Substitutions in a nanobody against a CopG domain protein

The starting design is a 124-residue nanobody that sits along a strand near the C-terminus of its target, a ribbon-helix-helix CopG domain-containing protein from Pseudonocardiaceae. All structures here are predictions, and effects on binding are computed from them rather than measured. Residues are numbered sequentially along each chain, not by an antibody scheme.

Target: MSAAATNAPQQRANPEKEKTPPKRINVAVGPETIRALEAVIEREGVSLTEAVRRLIGYGEVVYQAVKQDGAEVLLKTGDSTKQVIIL

Starting nanobody: QVQLQESGGGLVQAGGSLRLSCAASGRSISDFVMGWFRQAPGKEREFVATVDTGGSLVVYADFVKGRFTLSRDNAKNMVYLQMNSLKPEDTAVYYCGATESGLLDYDPESFTYWGQGTQVTVSS

Computed backbone of the complex, before any changes:
């Protein structure tokens, strides 16, 4: 059981105090979310943990820009532009 | 397997409004990315709008320019497309589509299930 300890401490209540240690999260996700994570893992050669960090980081930037600053989100690729509405 | 049935199409004057409905049966749409596509004569099926499984994110084609609003009601197993400020260029058969792949799929080849379509005709 050598590598077993990699998932040692169980996720607990969320103390937002000084220097909170890393916490584990346990969530149920659908297959589409798994596919999104796997795409990042494969394309960028990162761990699952890092893929989660990256996608949440992208989402946080967009979420705050829209909900806090009222930004519009556009996806422009070449000649194509699509508008994303975050509800 | 999910079956989709569109309704609400018809003939309308330019500047008018229509509300398209898509009734789903067989399975809950809560498992699907849902979308509307359209096809004018002689053209390929074109992306109009899609909404993710949770209804928190909607993607619109550029030509929509705020004129259409896509919504879903998972409890009633329904998807809607409110179309305002209609133009003759919007004349097409509108199709409701569903896919289990991807959170942001807008490629028609990614969609597995389709309705039969509803005709929208906008006269000048």
């Amino acid at each position: 059981m050598s590598a077993a300890a990699t998932n040692a401490p169980q996720q607990r209540a969320n103390p937002e105090k000084e220097k909170t240690p890393p916490k584990r999260i346990n969530v149920a996700v659908g297959p589409e979310t798994i596919r999104a994570l796997e795409a990042v893992i494969e394309r960028e050669g990162v761990s699952l943990t890092e893929a989660v960090r990256r996608l949440i980081g992208y989402g946080e930037v967009v979420y705050q820009a829209v909900k806090q600053d009222g930004a519009e989100v556009l996806l422009k690729t070449g000649d194509s532009t699509k508008q994303v509405i975050i509800l | 397997q999910v079956q989709l049935q569109e309704s609400g199409g018809g003939l309308v004057q330019a500047g008018g409004s229509l509300r398209l409905s898509c009734a789903a049966s067989g399975r809950s749409i809560s498992d699907f990315v849902m979308g509307w596509f359209r096809q004018a004569p002689g053209k390929e099926r074109e992306f109009v709008a899609t909404v993710d499984t949770g209804g928190s994110l909607v993607v619109y084609a550029d030509f929509v320019k705020g004129r259409f609003t896509l919504s879903r009601d998972n409890a009633k197993n329904m998807v809607y497309l409110q179309m305002n400020s209609l133009k003759p260029e919007d004349t097409a058969v509108y199709y409701c589509g569903a896919t289990e792949s991807g959170l942001l799929d807008y490629d028609p080849e990614s969609f597995t299930y389709w309705g039969q379509g509803t005709q929208v005709t906008v006269s000048s």

The nanobody's CDR2 and adjoining framework pair with the target strand as in a β-sheet: S56, V58, Y60 and D62 form backbone hydrogen bonds with target L87, I85, Q83 and T81, respectively. Nanobody F47, V59 and Y106 lie against target K82. CDR3 also reaches a target helix, where E100 hydrogen-bonds to R35 through its backbone and L103 touches E32.

Each design is compared with the reference, the best design so far, which is initially the starting one. Substitutions are always in the nanobody.

The first design combines G55S, E100M and Y106R. G55 grazes target L87, E100 bonds to target R35, and Y106 rests on target K82. The combination is predicted to bind far more weakly, and no reliable pose emerges. Arginine would put a positive charge beside the lysine, a plausible cost, though the other substitutions may contribute.

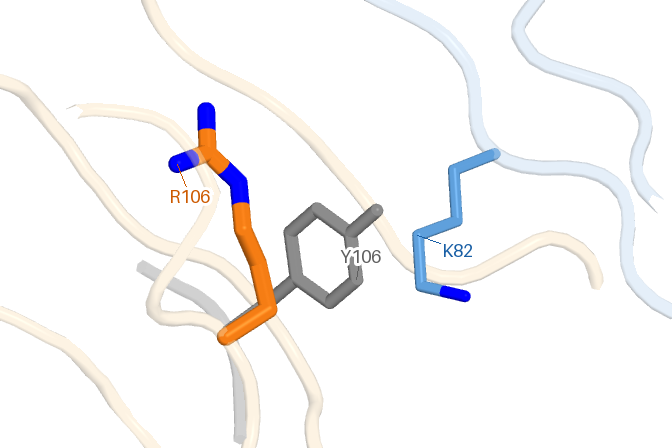
Y106R near target K82, overlaid on the reference pose, with the old side chain gray, the new one orange and target residues blue. Only one of the repeated predictions is pictured each time, with dashes for its possible hydrogen bonds; the discussion ignores those that don't recur across predictions.

G102P and Y106W both alter CDR3, where G102 brushes target E32 and R35 and Y106 meets target K82. Predicted binding is essentially unchanged, so the reference stays. P102 rests against R35, while W106 keeps K82 and reaches target L75. Another aromatic ring seems able to cover the lysine's hydrocarbon stem, but the added contacts bring no net gain.

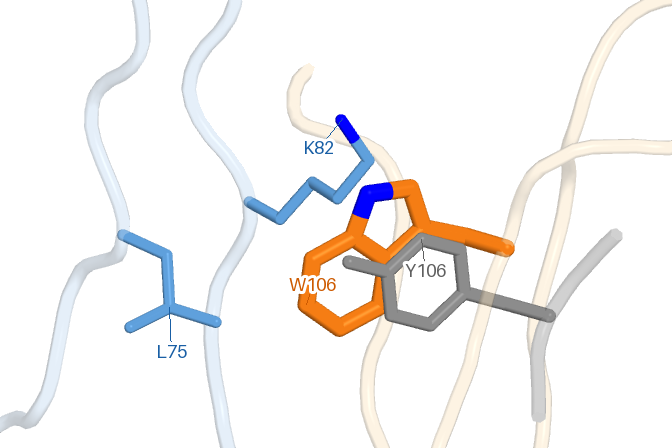
Y106W with target L75 and K82.

Next come L57I, V58P and S101Y. L57 lightly touches target V84 and I85, V58 pairs with I85 and leans on target L87, and S101 has no lasting contact. This set is predicted to destabilize the complex severely, leaving its pose uncertain. Proline lacks the amide hydrogen used in strand pairing, which makes V58P the likeliest cause.

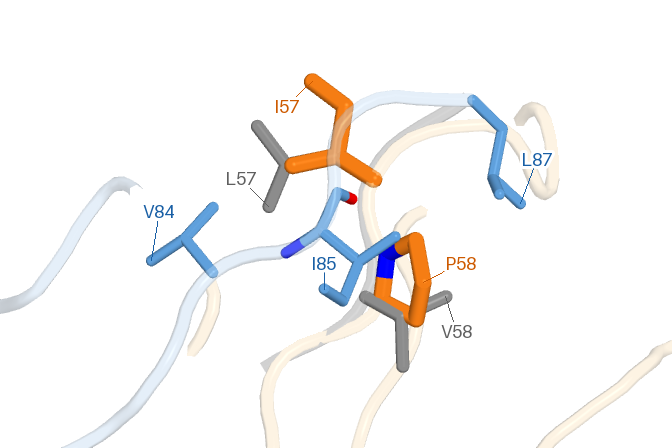
V58P and L57I on the reference pose, with target V84, I85 and L87.

L57W, V58S and G102D change the same two strand positions, along with the glycine near target E32 and R35. The design is predicted to bind more weakly and cannot be placed with confidence. Serine offers little nonpolar surface to target L87, and aspartate might repel E32, but neither effect is isolated.

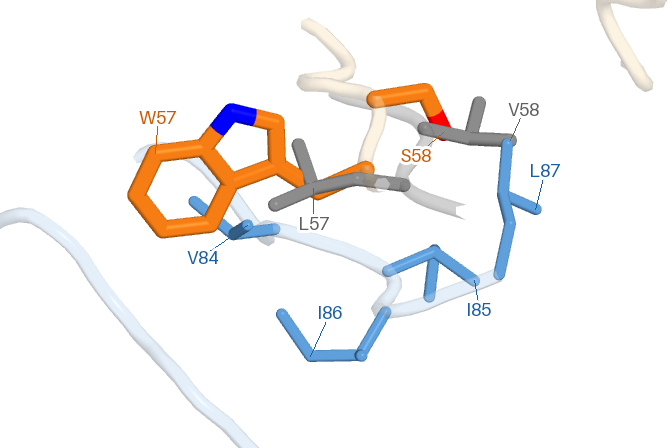
V58S and L57W beside target V84, I85, I86 and L87.

S56R, L57D and G102S replace the serine paired with target L87, the leucine near target V84 and I85, and the glycine by the helix. Together they are computed to be highly unfavorable, with no dependable pose. Charged side chains may be poorly suited to this greasy stretch of target strand.

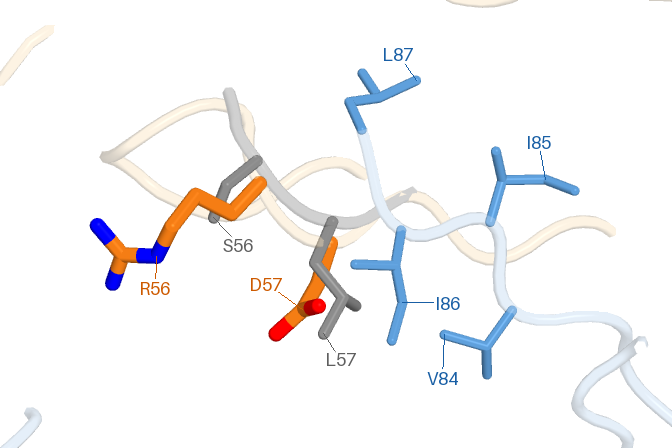
L57D and S56R on the reference pose, with target V84, I85, I86 and L87.

S56R is then paired with Y106K, changing the partners of target L87 and K82. Much weaker binding is predicted, and the model finds no convincing arrangement. Lysine at 106 removes the ring and brings like charges together, although R56 could also be responsible.

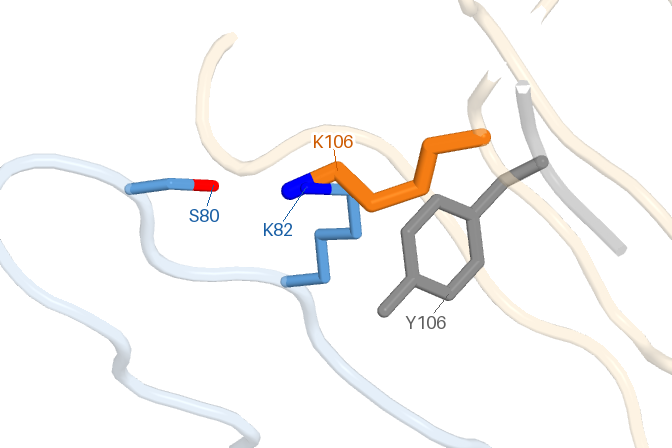
Y106K on the reference pose, near target S80 and K82.

Another design carries S56D, V59Y and Y106N. S56 bonds to target L87, V59 contacts target K82 and V84, and Y106 also flanks K82. These substitutions are predicted to destabilize the complex greatly, and the pose is unresolved. Tyrosine may crowd the space that valine fills, while asparagine would cover less of the lysine.

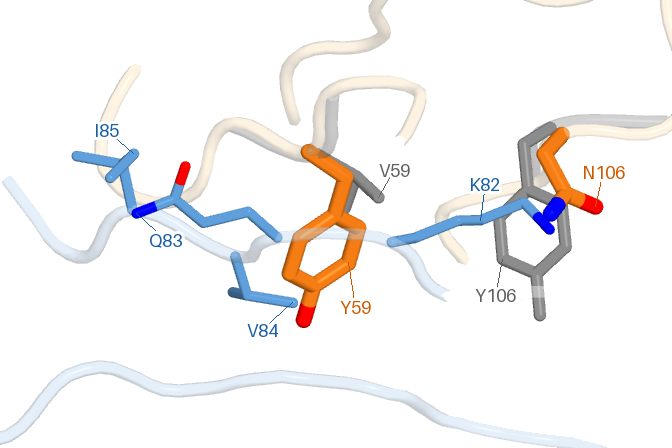
V59Y and Y106N on the reference pose, with target K82, Q83, V84 and I85.

L57P and S101G replace residues with little direct involvement: L57 skims target V84 and I85, and S101 has no regular partner. The pair is predicted to bind far more weakly, without a trustworthy pose. The old contacts hardly explain this, but proline could distort the backbone between the paired residues 56 and 58.

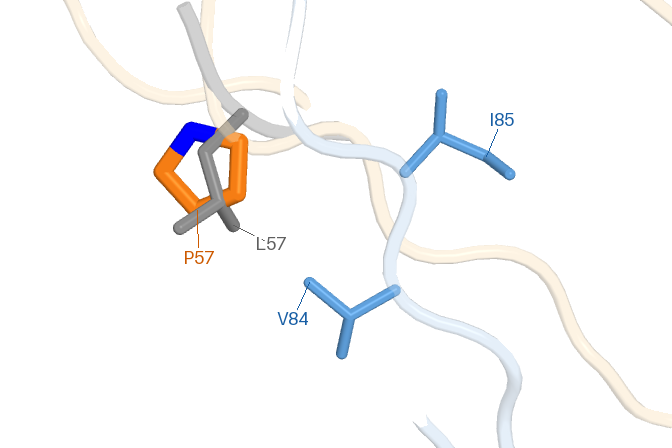
L57P on the reference pose, beside target V84 and I85.

V58L and G102A each add a carbon, to the valine that pairs with target I85 and touches L87, and to the glycine near the helix. The design is predicted to bind more tightly and becomes the reference. L58 keeps the backbone bond and now lies against both I85 and L87, whereas A102 makes no consistent contact. Leucine's longer reach across this hydrophobic patch probably helps, though alanine might also steady CDR3.

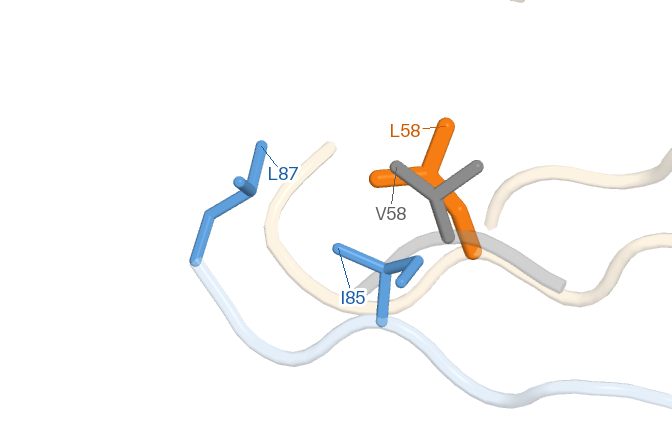
V58L with target I85 and L87.

On this background, S56W and S101H enlarge the serine bonded to target L87 and the one that now grazes target R35. The change is computed to be about neutral and is not kept. W56 preserves the backbone bond, H101 finds no steady partner, and nanobody L103 loses touch with target E32. The extra bulk appears tolerated but adds no contact.

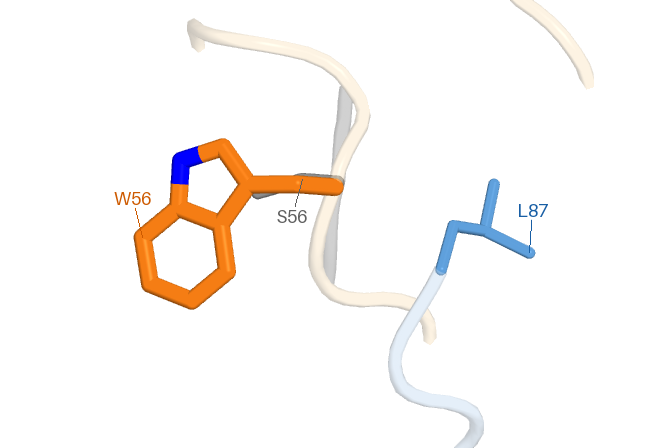
S56W next to target L87.

S56W appears again with D52N and D105S. Of the old residues, only S56 engages the target consistently, at L87. This combination is predicted to stabilize the complex, and all three substitutions carry forward. W56 retains the bond, N52 and S105 make no stable contact, and nanobody L57 loses a contact with target V84. The contacts do not explain the gain, which might instead reflect the removal of negative charge.

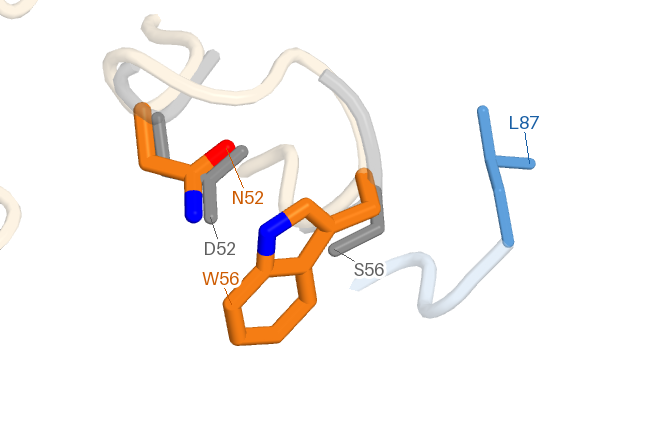
S56W and D52N, shown with target L87.

L58P and Y106R replace the leucine spanning target I85 and L87 and the tyrosine that here touches target L75 and K82. The result is computed to be strongly unfavorable, with no credible pose. Disrupted strand pairing and repulsion from K82 are both plausible, as in the earlier designs with these residues.

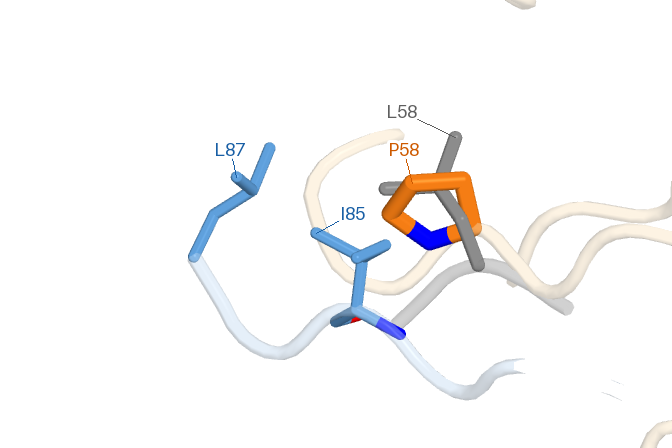
L58P on the reference pose, with target I85 and L87.

V33R in CDR1 and S110D in CDR3 put charges at positions that have no steady target contact. Tighter binding is predicted, and this design takes over as the reference. R33 lies against target E32 and forms a salt bridge with it, while D110 stays unengaged. A long, positive side chain reaching the helix's glutamate is the likeliest source of the gain.

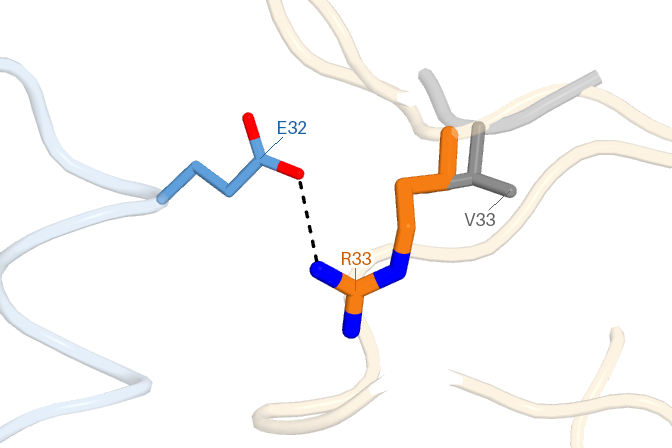
V33R with target E32.

L57I and L58K return to the strand, where L57 brushes target V84, I85 and I86, and L58 covers target I85 and L87. They are predicted to destabilize the complex. I57 remains marginal, and K58 keeps the backbone bond but loses both side-chain contacts. Although nanobody V59 regains V84, the hydrophobic patch seems better served by leucine than by a charged residue.

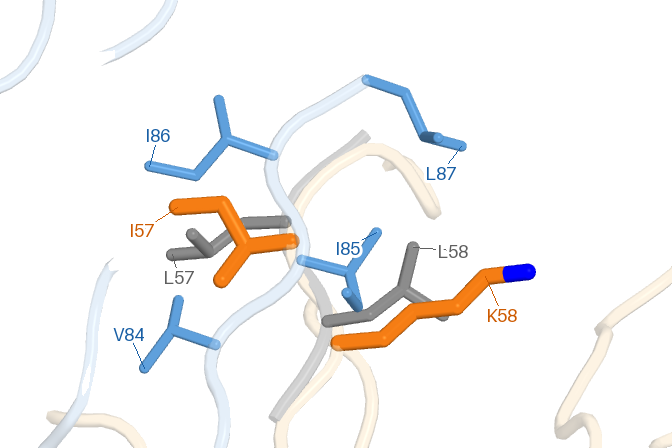
L58K and L57I beside target V84, I85, I86 and L87.

T53P and W56T are both in CDR2. In the reference, T53 nestles against target E32 and hydrogen-bonds to it through backbone and side chain, while W56 pairs with target L87. The design is predicted to bind more weakly. T56 keeps its bond and nanobody L57 gains contact with target V84, but P53 touches E32 without bonding. Proline has neither an amide hydrogen nor a hydroxyl, which probably matters here.

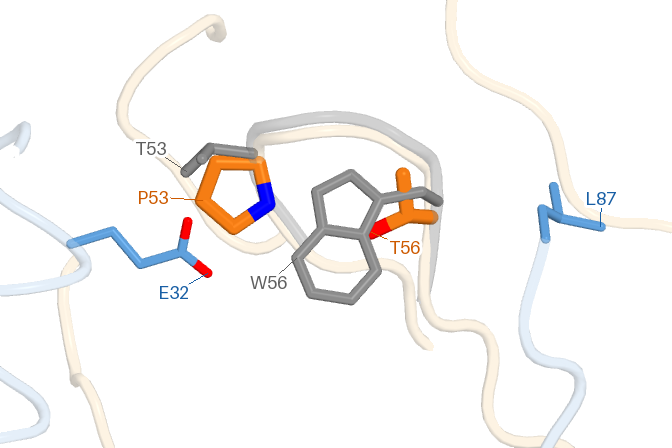
W56T and T53P with target E32 and L87.

D31Y, T99P and S101H follow. D31 and S101 only graze target R35, and T99 has no persistent contact. The set is computed to be favorable and becomes the reference. The backbone bond to R35 passes from nanobody E100 to H101, and nanobody A102 trades contact with R35 for target E32. Y31 and P99 make no steady contact. Since S101H brought no gain alongside S56W, the benefit may depend on a reshaped CDR3, perhaps stiffened by proline.

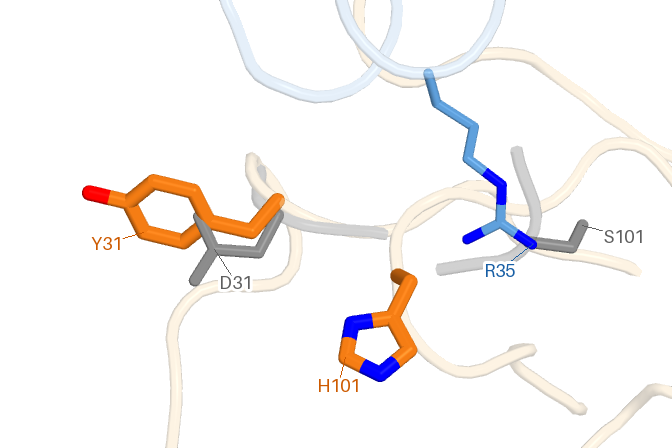
S101H and D31Y near target R35, with the previous nanobody overlaid on the new pose.

L57I, L58S and Y106V alter the leucine skimming target V84 to I86, the leucine covering target I85 and L87, and the tyrosine on target K82. Binding is predicted to be much weaker. I57 stays peripheral, S58 retains only its backbone bond, and V106 still touches K82. Nanobody L103 picks up target A36 and A39 as A102 leaves E32. The smaller side chains likely bury too little nonpolar surface.

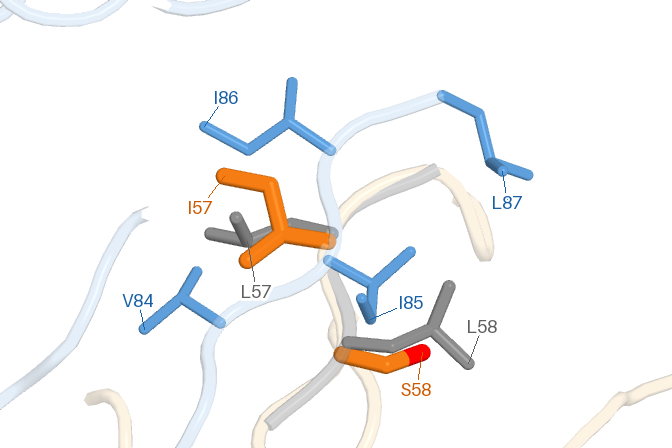
L58S and L57I with target V84, I85, I86 and L87.

T53N and W56F change the threonine bonded to target E32 and the tryptophan paired with target L87. They are computed to be unfavorable. F56 keeps its backbone bond, but N53 touches E32 without hydrogen bonds, and nanobody R33 loses both its salt bridge and its contact there. Polarity alone seems insufficient at 53, where threonine's shape may help organize the site.

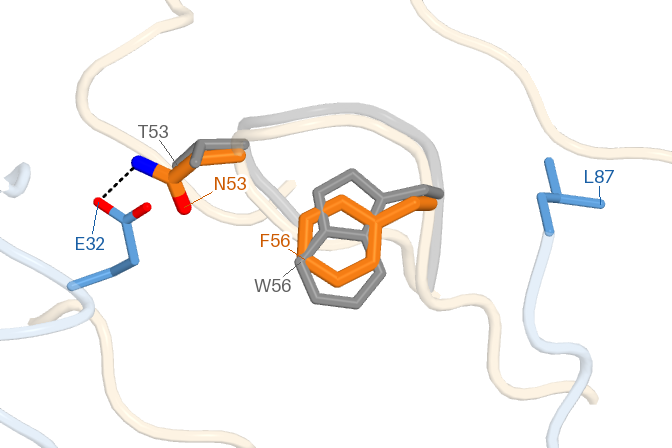
W56F and T53N with target E32 and L87.

T53V, L58F and Y106G replace partners of target E32, of I85 and L87, and of K82, respectively. The design is predicted to destabilize the complex markedly. V53 keeps its contact and backbone bond to E32 but has no hydroxyl to offer. F58 stays paired with I85, yet its ring rests only on L87, and G106 loses K82. Nanobody L57 gains target V84, but R33 and A102 both leave E32. Losses across the interface probably add up.

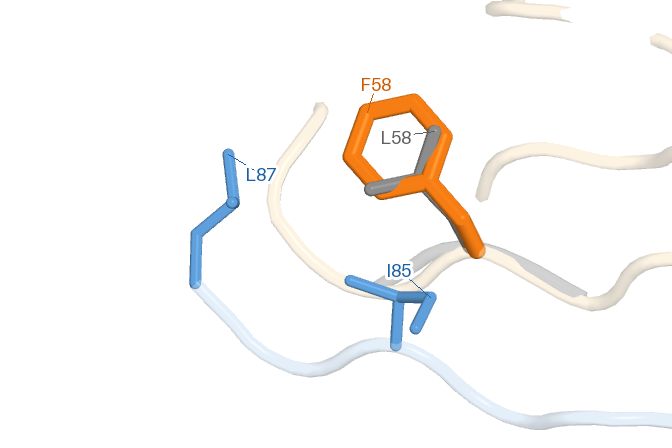
L58F with target I85 and L87.

The best design is therefore the one that introduced D31Y, T99P and S101H, which also inherits V33R, D52N, S56W, V58L, G102A, D105S and S110D. It is predicted to bind far more tightly than the starting design, and its interface is modelled with confidence.

Final nanobody: QVQLQESGGGLVQAGGSLRLSCAASGRSISYFRMGWFRQAPGKEREFVATVNTGGWLLVYADFVKGRFTLSRDNAKNMVYLQMNSLKPEDTAVYYCGAPEHALLSYDPEDFTYWGQGTQVTVSS

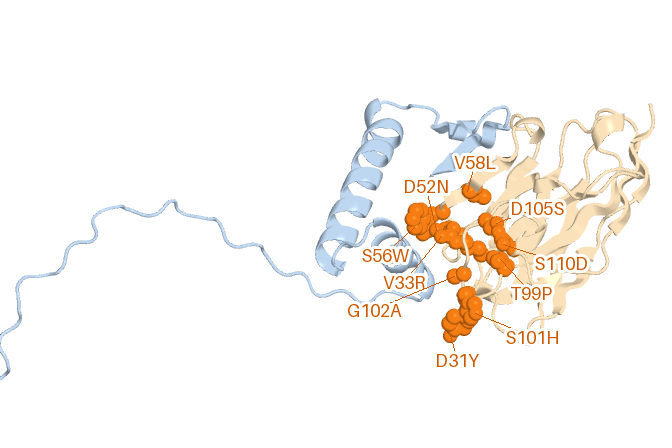
The final complex, with the target pale blue, the nanobody pale orange and side chains that differ from the start as orange spheres.

For this target, the predictions favor an intact strand pairing through nanobody positions 56, 58, 60 and 62. Leucine at 58 suits target I85 and L87, with Y60 also covering I85. Position 56 contributes mainly its backbone and accommodates serine or tryptophan. Target K82 is best surrounded by F47, V59 and an aromatic residue at 106. At the helix, the predictions favor arginine at 33 and threonine at 53 to hold target E32, with A102 alongside and the backbone of H101 bonded to target R35.

They disfavor proline at 53, 57 or 58, charged residues at 56 to 58, serine or phenylalanine at 58, loss of the threonine at 53, and small or positive side chains at 106. Because every design changes several residues at once, these preferences are inferences from patterns across the designs.